Student: The target is the bacterial regulatory protein RecX: MKIMDSFSNNTKKIGPPLNMAIKYLAYQPRTVYEIQEYLKKKGISEDFIKKIIEILLEKKYLDDRYFAKFFIETKAKHKPKSKFAFRYELKKKGINPSIIDAVLTHYDDQDLALKSVRPKIKTWHRLDNKTFKKKMMNFLRYRGFNYDICLATLTHFIESRD

The starting nanobody, numbered sequentially along its chain: QVQLQESGGGLVQAGGSLRLSCAASGSISSMIVMGWYRQAPGKEREFVAAIILKWKLLYADSVKGRFTISRDNAKNTVYLQMNSLKPEDTAVYYCAVALLLDESGAYWGQGTQVTVSS

Folding the sequences together gives this model.
């Protein structure tokens, strides 16, 4: 298992820049792109950056698929957004679109919209139907849901209000 | 140098549970991987589970869904919760740690015996 392999001669020769990258990773989860940009800003040569990334990938210290899964699972639990909004955020972190799409296939926008609104229902329960509709539609649009999903979500909760 | 002390092994019936512990001490400020390996009689040592850089969890396919790795940062201790144990899980379980820039590679505990009776 490469995880527990001893350090190679290459890691010894580039130890200080590699150590910087690993400390940066230890602080929080990072993408390949984020490590590349960090080392670039520290003045590390492109050739050294490529070697460092290669080592980190081989040791599984970098893993963009694991990152995308972790990021979406965490966000979907605490602050659900549309798949479009998640895709935009992960794309900004430099993750390959095919990885993003593969992770997002496990999510459904209707389910995400329902989850996003559920904590707000108690806050909105005393509003008249007109104000309730307006607040829900604005909230869902801000979270990146398309109109059809917003309308279906609204219909679901309006029918339960009596 | 890092010293590792495993505990929690023993004899258990199939379907039962055990919780292994591994306490780390010494020069531990640069620990970047903490994990578990196992070795059954006449077999090669095999990977079981690891925590990488405090957040990434990795499991061997044979234990996914049954075993859970976790750590207590305050105690510098890693745990392996083993549920739904099978006779095939019978082995000596070793704690292992990798340090950044340590030329000796991984540090290993002495091992703790886990025996699962049918």
């Amino acid at each position: 298992m490469k995880i527990m392999d001893s350090f190679s001669n290459n890691t010894k020769k580039i130890g200080p820049p590699l150590n910087m990258a690993i400390k940066y990773l230890a602080y929080q989860p990072r993408t390949v792109y984020e490590i590349q940009e960090y080392l670039k800003k520290k003045g590390i040569s492109e050739d050294f950056i490529k070697k460092i990334i290669e080592i980190l990938l081989e040791k599984k210290y970098l893993d963009d698929r694991y990152f995308a899964k972790f990021f979406i699972e965490t966000k979907a639990k605490h602050k659900p957004k549309s798949k479009f909004a998640f895709r935009y955020e992960l794309k900004k972190k430099g993750i390959n679109p095919s990885i993003i799409d593969a992770v997002l296939t496990h999510y459904d926008d209707q389910d995400l919209a329902l989850k996003s609104v559920r904590p707000k229902i108690k806050t909105w329960h005393r509003l008249d139907n007109k104000t309730f509709k307006k607040k829900m539609m604005n909230f869902l649009r801000y979270r990146g849901f398309n109109y059809d999903i917003c309308l279906a979500t609204l219909t679901h909760f309006i029918e339960s209000r009596d | 140098q890092v010293q590792l002390q495993e505990s929690g092994g023993g004899l258990v019936q199939a379907g039962g549970s055990l919780r292994l512990s591994c306490a780390a001490s010494g020069s531990i400020s640069s620990m970047i991987v903490m994990g578990w390996y196992r070795q059954a009689p006449g077999k090669e040592r095999e990977f079981v589970a690891a925590i990488i850089l405090k957040w990434k969890l990795l499991y061997a396919d044979s234990v996914k869904g049954r075993f859970t790795i976790s750590r207590d940062n305050a105690k510098n201790t890693v745990y392996l919760q083993m549920n739904s144990l099978k006779p095939e899980d019978t082995a000596v379980y070793y704690c292992a740690v990798a340090l950044l820039l340590d030329e000796s590679g991984a540090y290993w505990g002495q091992g703790t015996q886990v025996t699962v009776s049918s």

Tutor: Every structure and outcome here is a model's prediction, presumably a reasonable guess, and none has been measured.

Student: The first design makes the CDR3 replacements p.Leu100Gly and p.Ala106Ser. Leu100 rests against the target's Asn19 and Ile22, and Ala106 against its Met4. What happens?

Tutor: It is a poorer predicted binder than the start, which remains the incumbent. Ser106 adds a hydrogen bond to the Met4 backbone, but Gly100 makes no lasting contact. Losing leucine's nonpolar cover over the target helix probably outweighs that bond.

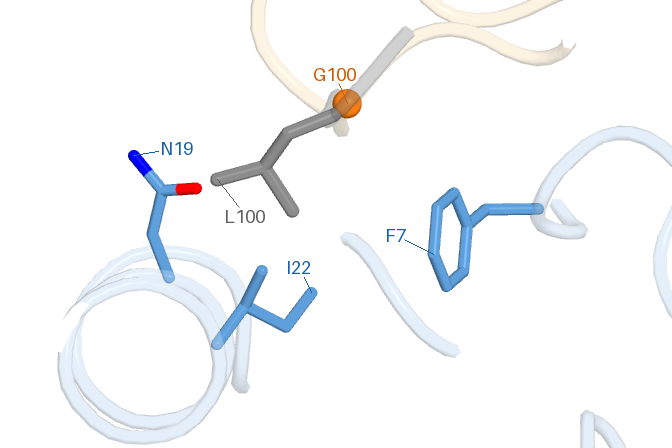
p.Leu100Gly near target Asn19 and Ile22, with the old side chain gray, the new one orange and target residues blue. Here and below, any dashes link polar atoms that lie close in one sampled model; the text counts only contacts that most of the models share.

Student: What about p.Leu58Phe with p.Leu99Asn? Leu58 in CDR2 touches the target's Ile3, while Leu99 in CDR3 has no stable partner.

Tutor: That gives a far poorer predicted binder, with no reliable placement on RecX. The rigid ring might fit badly, or Leu99 might support its own loop; the pair cannot separate these possibilities.

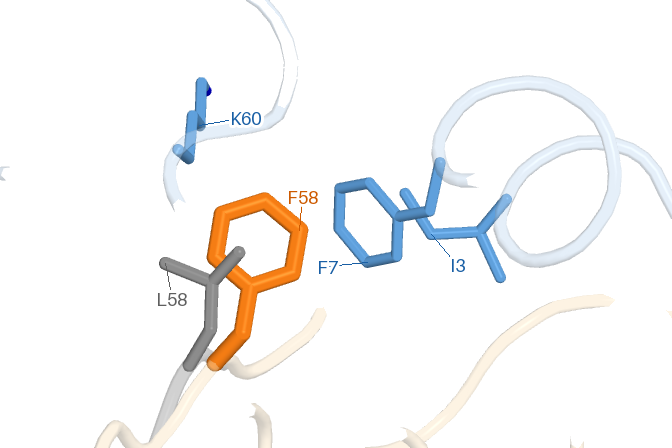
p.Leu58Phe near target Ile3, Phe7 and Lys60.

Student: Next come p.Ile52Ala and p.Gly105Ala. Ile52 in CDR2 lies against target Ile3 and Tyr61, and Gly105 in CDR3 grazes target Ser6.

Tutor: This design is a much poorer predicted binder, and its position is uncertain. Alanine may be too short to bridge those hydrophobic partners, though losing glycine's flexibility could also matter.

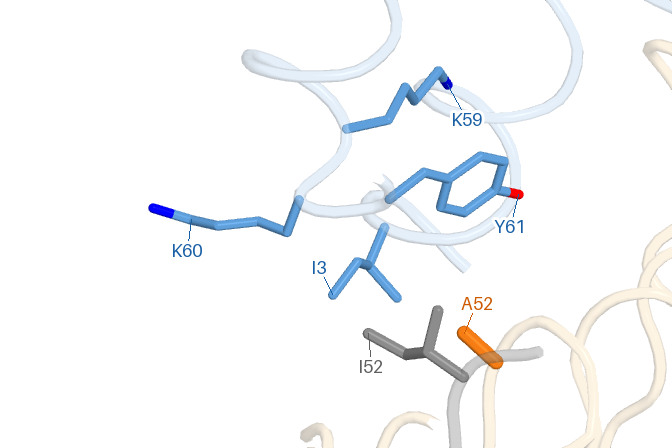
p.Ile52Ala near target Ile3 and Tyr61.

Student: And p.Leu53Asn with p.Leu99Gln? Leu53 in CDR2 nestles against the target's Leu25, Ala26 and Tyr61, while Leu99 has no regular contact.

Tutor: A far poorer predicted binder results, without a trustworthy pose. An amide plausibly suits that greasy patch badly, since it would give up water with little in return. But Leu99 has also turned polar, so the blame is unsettled.

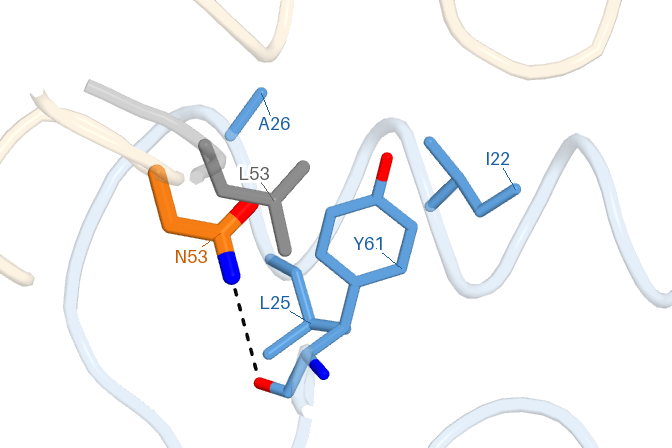
p.Leu53Asn near target Leu25, Ala26 and Tyr61.

Student: Suppose we take p.Gly35Val and p.Ile52Thr. Gly35 in CDR1 just brushes target Met4, and Ile52 contacts target Ile3 and Tyr61.

Tutor: The model finds a much poorer predicted binder and cannot settle on a complex. Threonine keeps isoleucine's branching but, like alanine, offers less hydrophobic surface. Valine may also crowd the space by Met4.

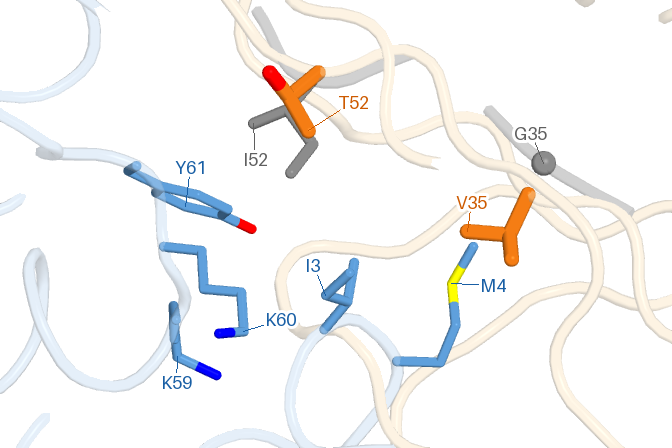
p.Ile52Thr and p.Gly35Val laid onto the incumbent's pose, near target Ile3, Met4 and Tyr61.

Student: How do p.Ile32Pro and p.Leu101Phe fare? Ile32 in CDR1 leans on the target's Tyr61, and Leu101 in CDR3 on its Asn19.

Tutor: Together they make a far poorer predicted binder, with no dependable pose to inspect. Proline restricts the backbone and might distort CDR1, while phenylalanine may be awkwardly bulky.

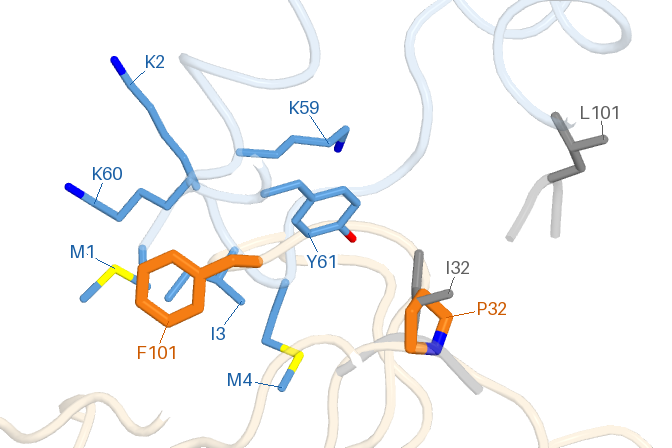
p.Leu101Phe and p.Ile32Pro laid onto the incumbent's pose, with target Met4, Lys59 and Tyr61.

Student: Now p.Ile32Arg and p.Leu53Asp. Both original residues touch target Tyr61, and Leu53 also reaches target Leu25 and Ala26.

Tutor: This too is a much poorer predicted binder that cannot be placed with confidence. Burying a charge against nonpolar groups is costly, which could apply to either replacement.

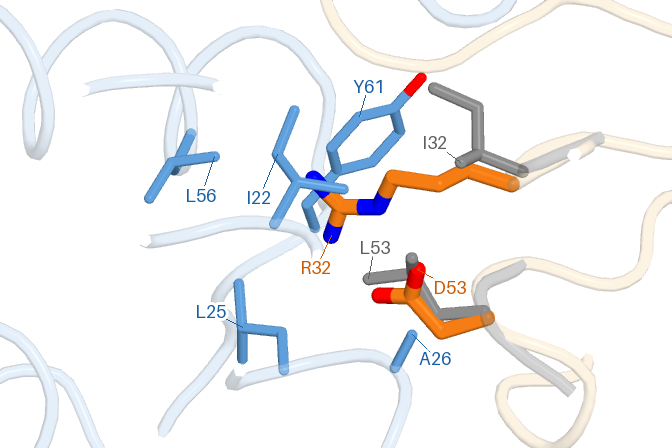
p.Leu53Asp and p.Ile32Arg laid onto the incumbent's pose, near target Leu25, Ala26 and Tyr61.

Student: What of p.Gly35Phe with p.Lys56Trp? Gly35 skims target Met4. Lys56 in CDR2 hydrogen-bonds to the target's Lys60 backbone, lies against its Tyr66 and forms a salt bridge with its Asp63.

Tutor: We get a far poorer predicted binder with no credible pose, so the start is still the incumbent. Tryptophan cannot reproduce lysine's flexible, charged tip, and phenylalanine may lack room at position 35.

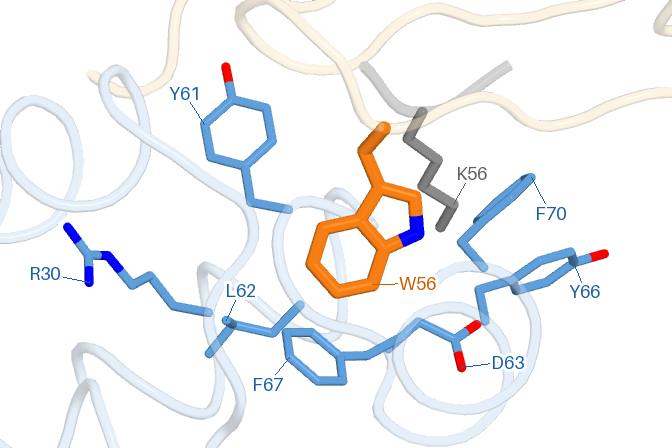
p.Lys56Trp near target Tyr61, Asp63 and Tyr66.

Student: Then p.Val33Glu and p.Leu57Phe? Val33 in CDR1 sits against target Ile3, Met4 and Tyr61. Leu57 in CDR2 hydrogen-bonds through its backbone to target Tyr66.

Tutor: This is a better predicted binder and becomes the incumbent, carrying both replacements forward. The pose shifts, and Glu33 both touches Tyr61 and hydrogen-bonds to it. Phe57 keeps the backbone bond, and the binder's Leu101 gains contact with target Lys23. Glutamate may suit tyrosine because its carbon stem can meet the ring while its tip accepts a bond, but its contribution is not isolated.

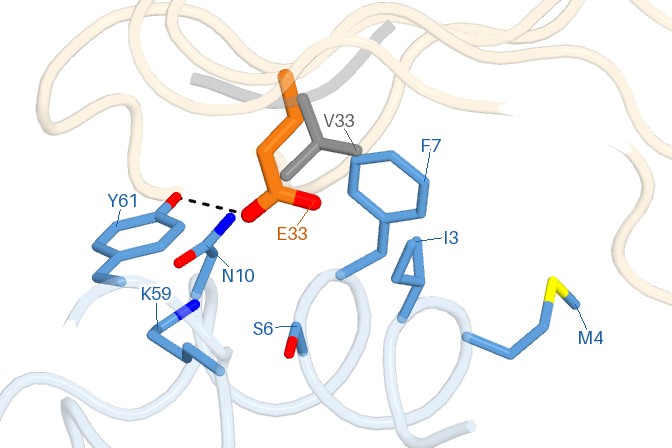
p.Val33Glu near target Ile3, Met4, Lys59 and Tyr61.

Student: On that background, consider p.Leu58Tyr and p.Leu101Gly. Leu58 now touches the target's Met1 and Lys60, and Leu101 its Asn19, Ile22 and Lys23.

Tutor: The pair yields a better predicted binder, our new incumbent. Tyr58 lies against target Lys60 and Tyr66 and hydrogen-bonds to target Asp63. The binder's Lys56 gives up its Asp63 salt bridge and gains a bond to the target's Tyr61 backbone. Gly101 has no lasting contact, so that leucine seems dispensable here. Tyrosine's hydroxyl may supply what phenylalanine lacked, though that design had a different background and partner replacement.

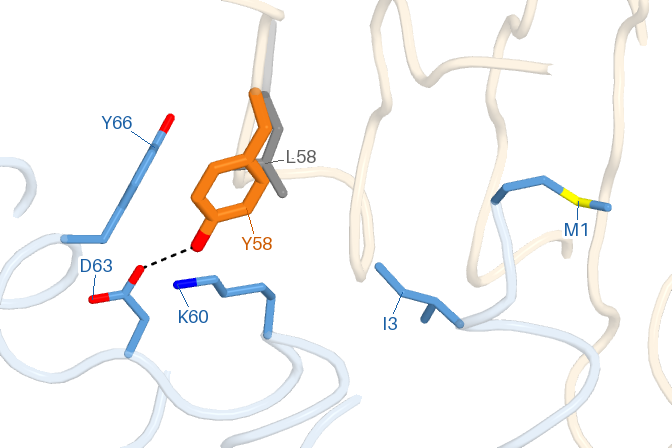
p.Leu58Tyr near target Lys60, Asp63 and Tyr66.

Student: What follows from p.Glu33Asn with p.Tyr58Gly? Glu33 touches target Met4 and bonds to target Tyr61, while Tyr58 engages target Lys60, Asp63 and Tyr66.

Tutor: A much poorer predicted binder follows, in a different pose. Asn33 still bonds to Tyr61 and also reaches the target's Ser6 backbone and Phe7, but Gly58 holds on to nothing. Losing the tyrosine is a likely cause, although position 33 also loses length and charge.

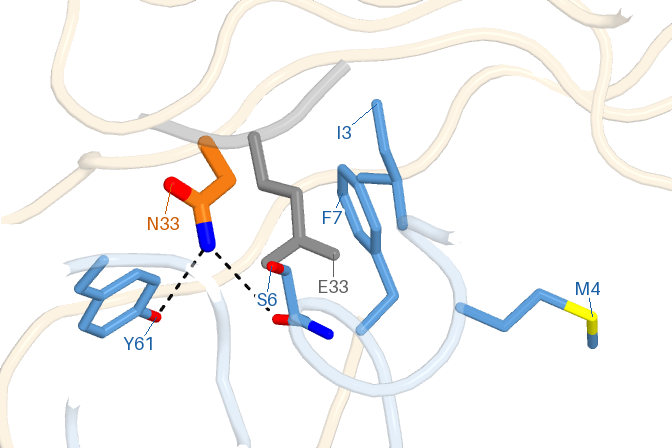
p.Glu33Asn near target Met4, Ser6, Phe7 and Tyr61.

Student: And p.Tyr58Glu with p.Val97Phe? Tyr58 has those same partners, and Val97 in CDR3 only brushes target Met4.

Tutor: Against the incumbent, it is a far poorer predicted binder. Phe97 still hardly meets Met4, while Glu58 puts a negative charge beside target Asp63. The pose shifts, and the binder's Trp55 leaves target Phe67 and Phe70 for Leu25 and Gln28. Repulsion and the missing ring probably unsettle CDR2.

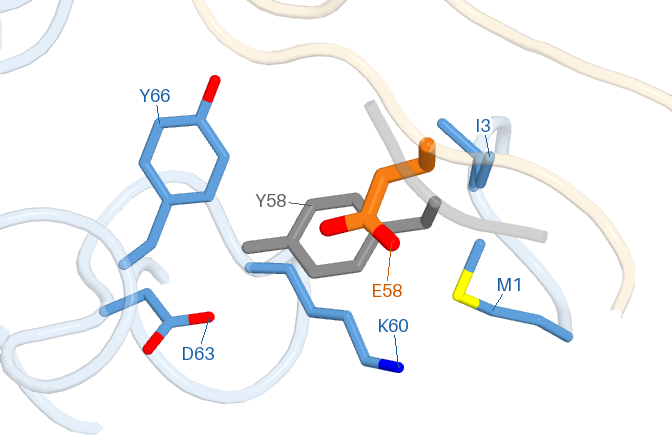
p.Tyr58Glu near target Lys60, Asp63 and Tyr66.

Student: Next are p.Ile32Gly and p.Ala98Gln. Ile32 rests on target Tyr61, and Ala98 in CDR3 scarcely reaches target Met4.

Tutor: This one is a better predicted binder and takes over as incumbent. Gln98 meets the target's Phe7 and hydrogen-bonds to its Lys59, while Gly32 only grazes Tyr61. Glutamine's reach and polar tip plausibly drive the gain. Glycine might also ease the loop in a way proline and arginine would not.

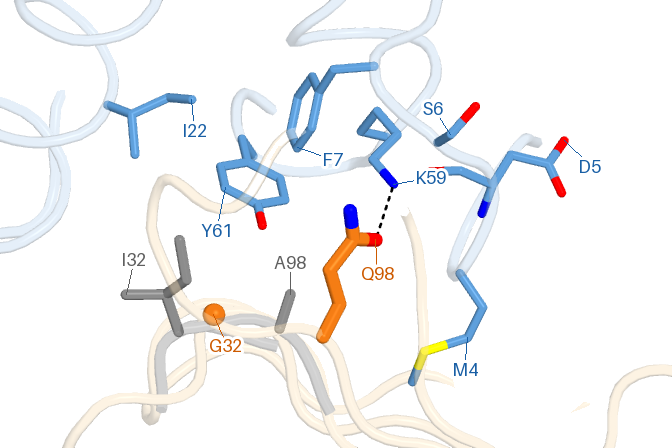
p.Ala98Gln and p.Ile32Gly near target Phe7, Lys59 and Tyr61.

Student: How about p.Lys56Thr and p.Ser104Gln? Lys56 bonds to the backbone of target Lys60 and Tyr61 and lies against Tyr61 and Tyr66. Ser104 in CDR3 skims target Ser6.

Tutor: They produce a poorer predicted binder, so the incumbent stays. Thr56 retains only the Tyr66 contact, and Gln104 remains marginal. The binder's Trp55 moves off target Tyr66, Phe67 and Phe70 toward Leu25 and Ala26. Threonine is probably too short for the backbone bonds that help position this loop.

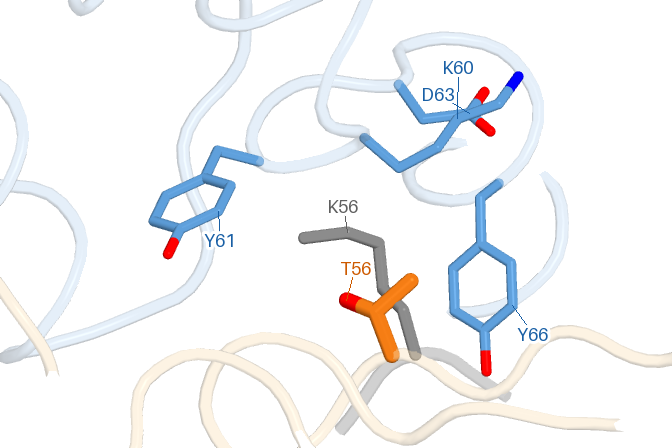
p.Lys56Thr near target Lys60, Tyr61 and Tyr66.

Student: Take p.Leu53Val with p.Tyr58Ser. Leu53 now touches target Tyr61, and Tyr58 lies against target Lys60 and Tyr66 while bonding to Asp63.

Tutor: That is a much poorer predicted binder, lacking any convincing pose. Serine has a hydroxyl but presumably needs tyrosine's ring to carry it far enough. Valine shortens a hydrophobic contact too, so either could contribute.

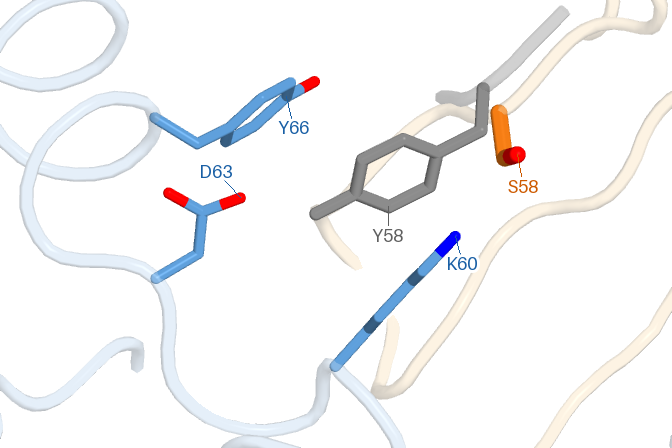
p.Tyr58Ser near target Lys60, Asp63 and Tyr66.

Student: What do p.Phe57Asp and p.Glu103Pro do? Phe57 has its backbone bond to target Tyr66. Glu103 in CDR3 lightly touches target Ser6, Phe7, Gly15 and Asn19.

Tutor: They leave a far poorer predicted binder. Asp57 keeps the backbone bond and adds another to Tyr66, while Pro103 grazes target Thr11 and Lys12. Elsewhere, the binder's Glu33 loses a salt bridge to target Lys59 and a bond to the Met4 backbone. Local contacts explain the drop poorly; altered loop shapes might be responsible.

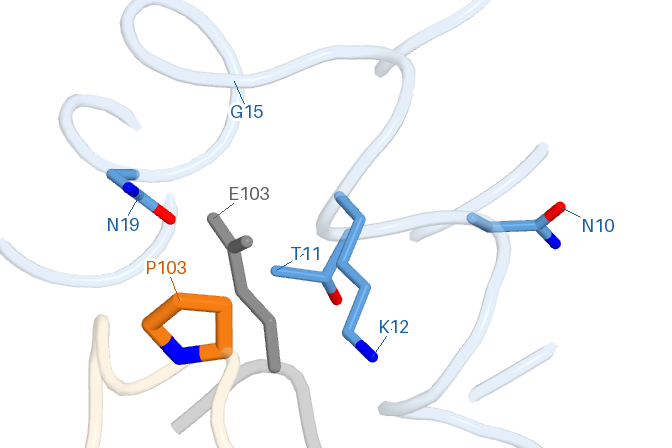
p.Glu103Pro near target Thr11, Lys12, Gly15 and Asn19.

Student: Which design is best overall?

Tutor: The incumbent, carrying p.Ile32Gly, p.Val33Glu, p.Leu57Phe, p.Leu58Tyr, p.Ala98Gln and p.Leu101Gly. It is a far better predicted binder than the start, with a confidently modelled interface.

Its sequence is: QVQLQESGGGLVQAGGSLRLSCAASGSISSMGEMGWYRQAPGKEREFVAAIILKWKFYYADSVKGRFTISRDNAKNTVYLQMNSLKPEDTAVYYCAVQLLGDESGAYWGQGTQVTVSS

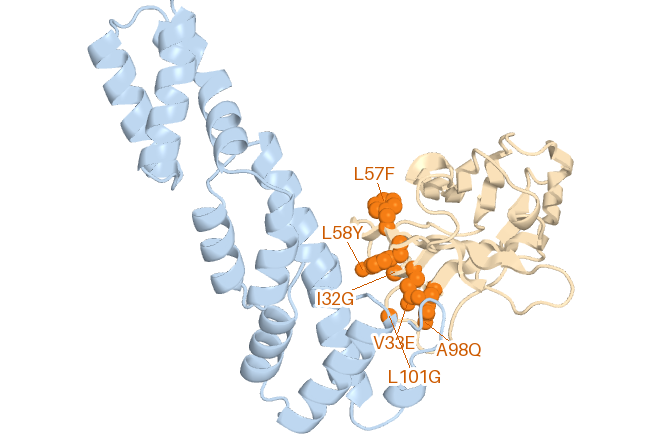
The final complex, with RecX pale blue, the nanobody pale orange and the changed side chains as orange spheres.

Student: So what does RecX want from a binder?

Tutor: The predictions favor hydrophobic cover combined with polar groups that reach specific partners. In CDR2, that means Ile52 and Leu53 against target Tyr61, and Trp55 against target Pro29, Tyr66, Phe67 and Phe70. Long Lys56 bonds to the target backbone, Phe57 keeps its backbone bond to Tyr66, and Tyr58 offers both a ring and a hydroxyl for target Asp63.

The binder's Glu33 and Gln98 supply long polar side chains for target Lys59, with Glu33 also bonding to Tyr61. Its Leu100 covers target Ile22 and Ala26, while framework Tyr37, Phe47 and Trp108 cradle the target's N-terminal stretch, including Ile3 and Met4. Glycine is accommodated at binder positions 32 and 101.

The predictions discourage smaller or polar residues at binder positions 52 and 53, bulk at 35, losing Lys56 or Leu100, and a small or acidic residue at 58. Because every replacement came in a pair, these preferences remain inferences.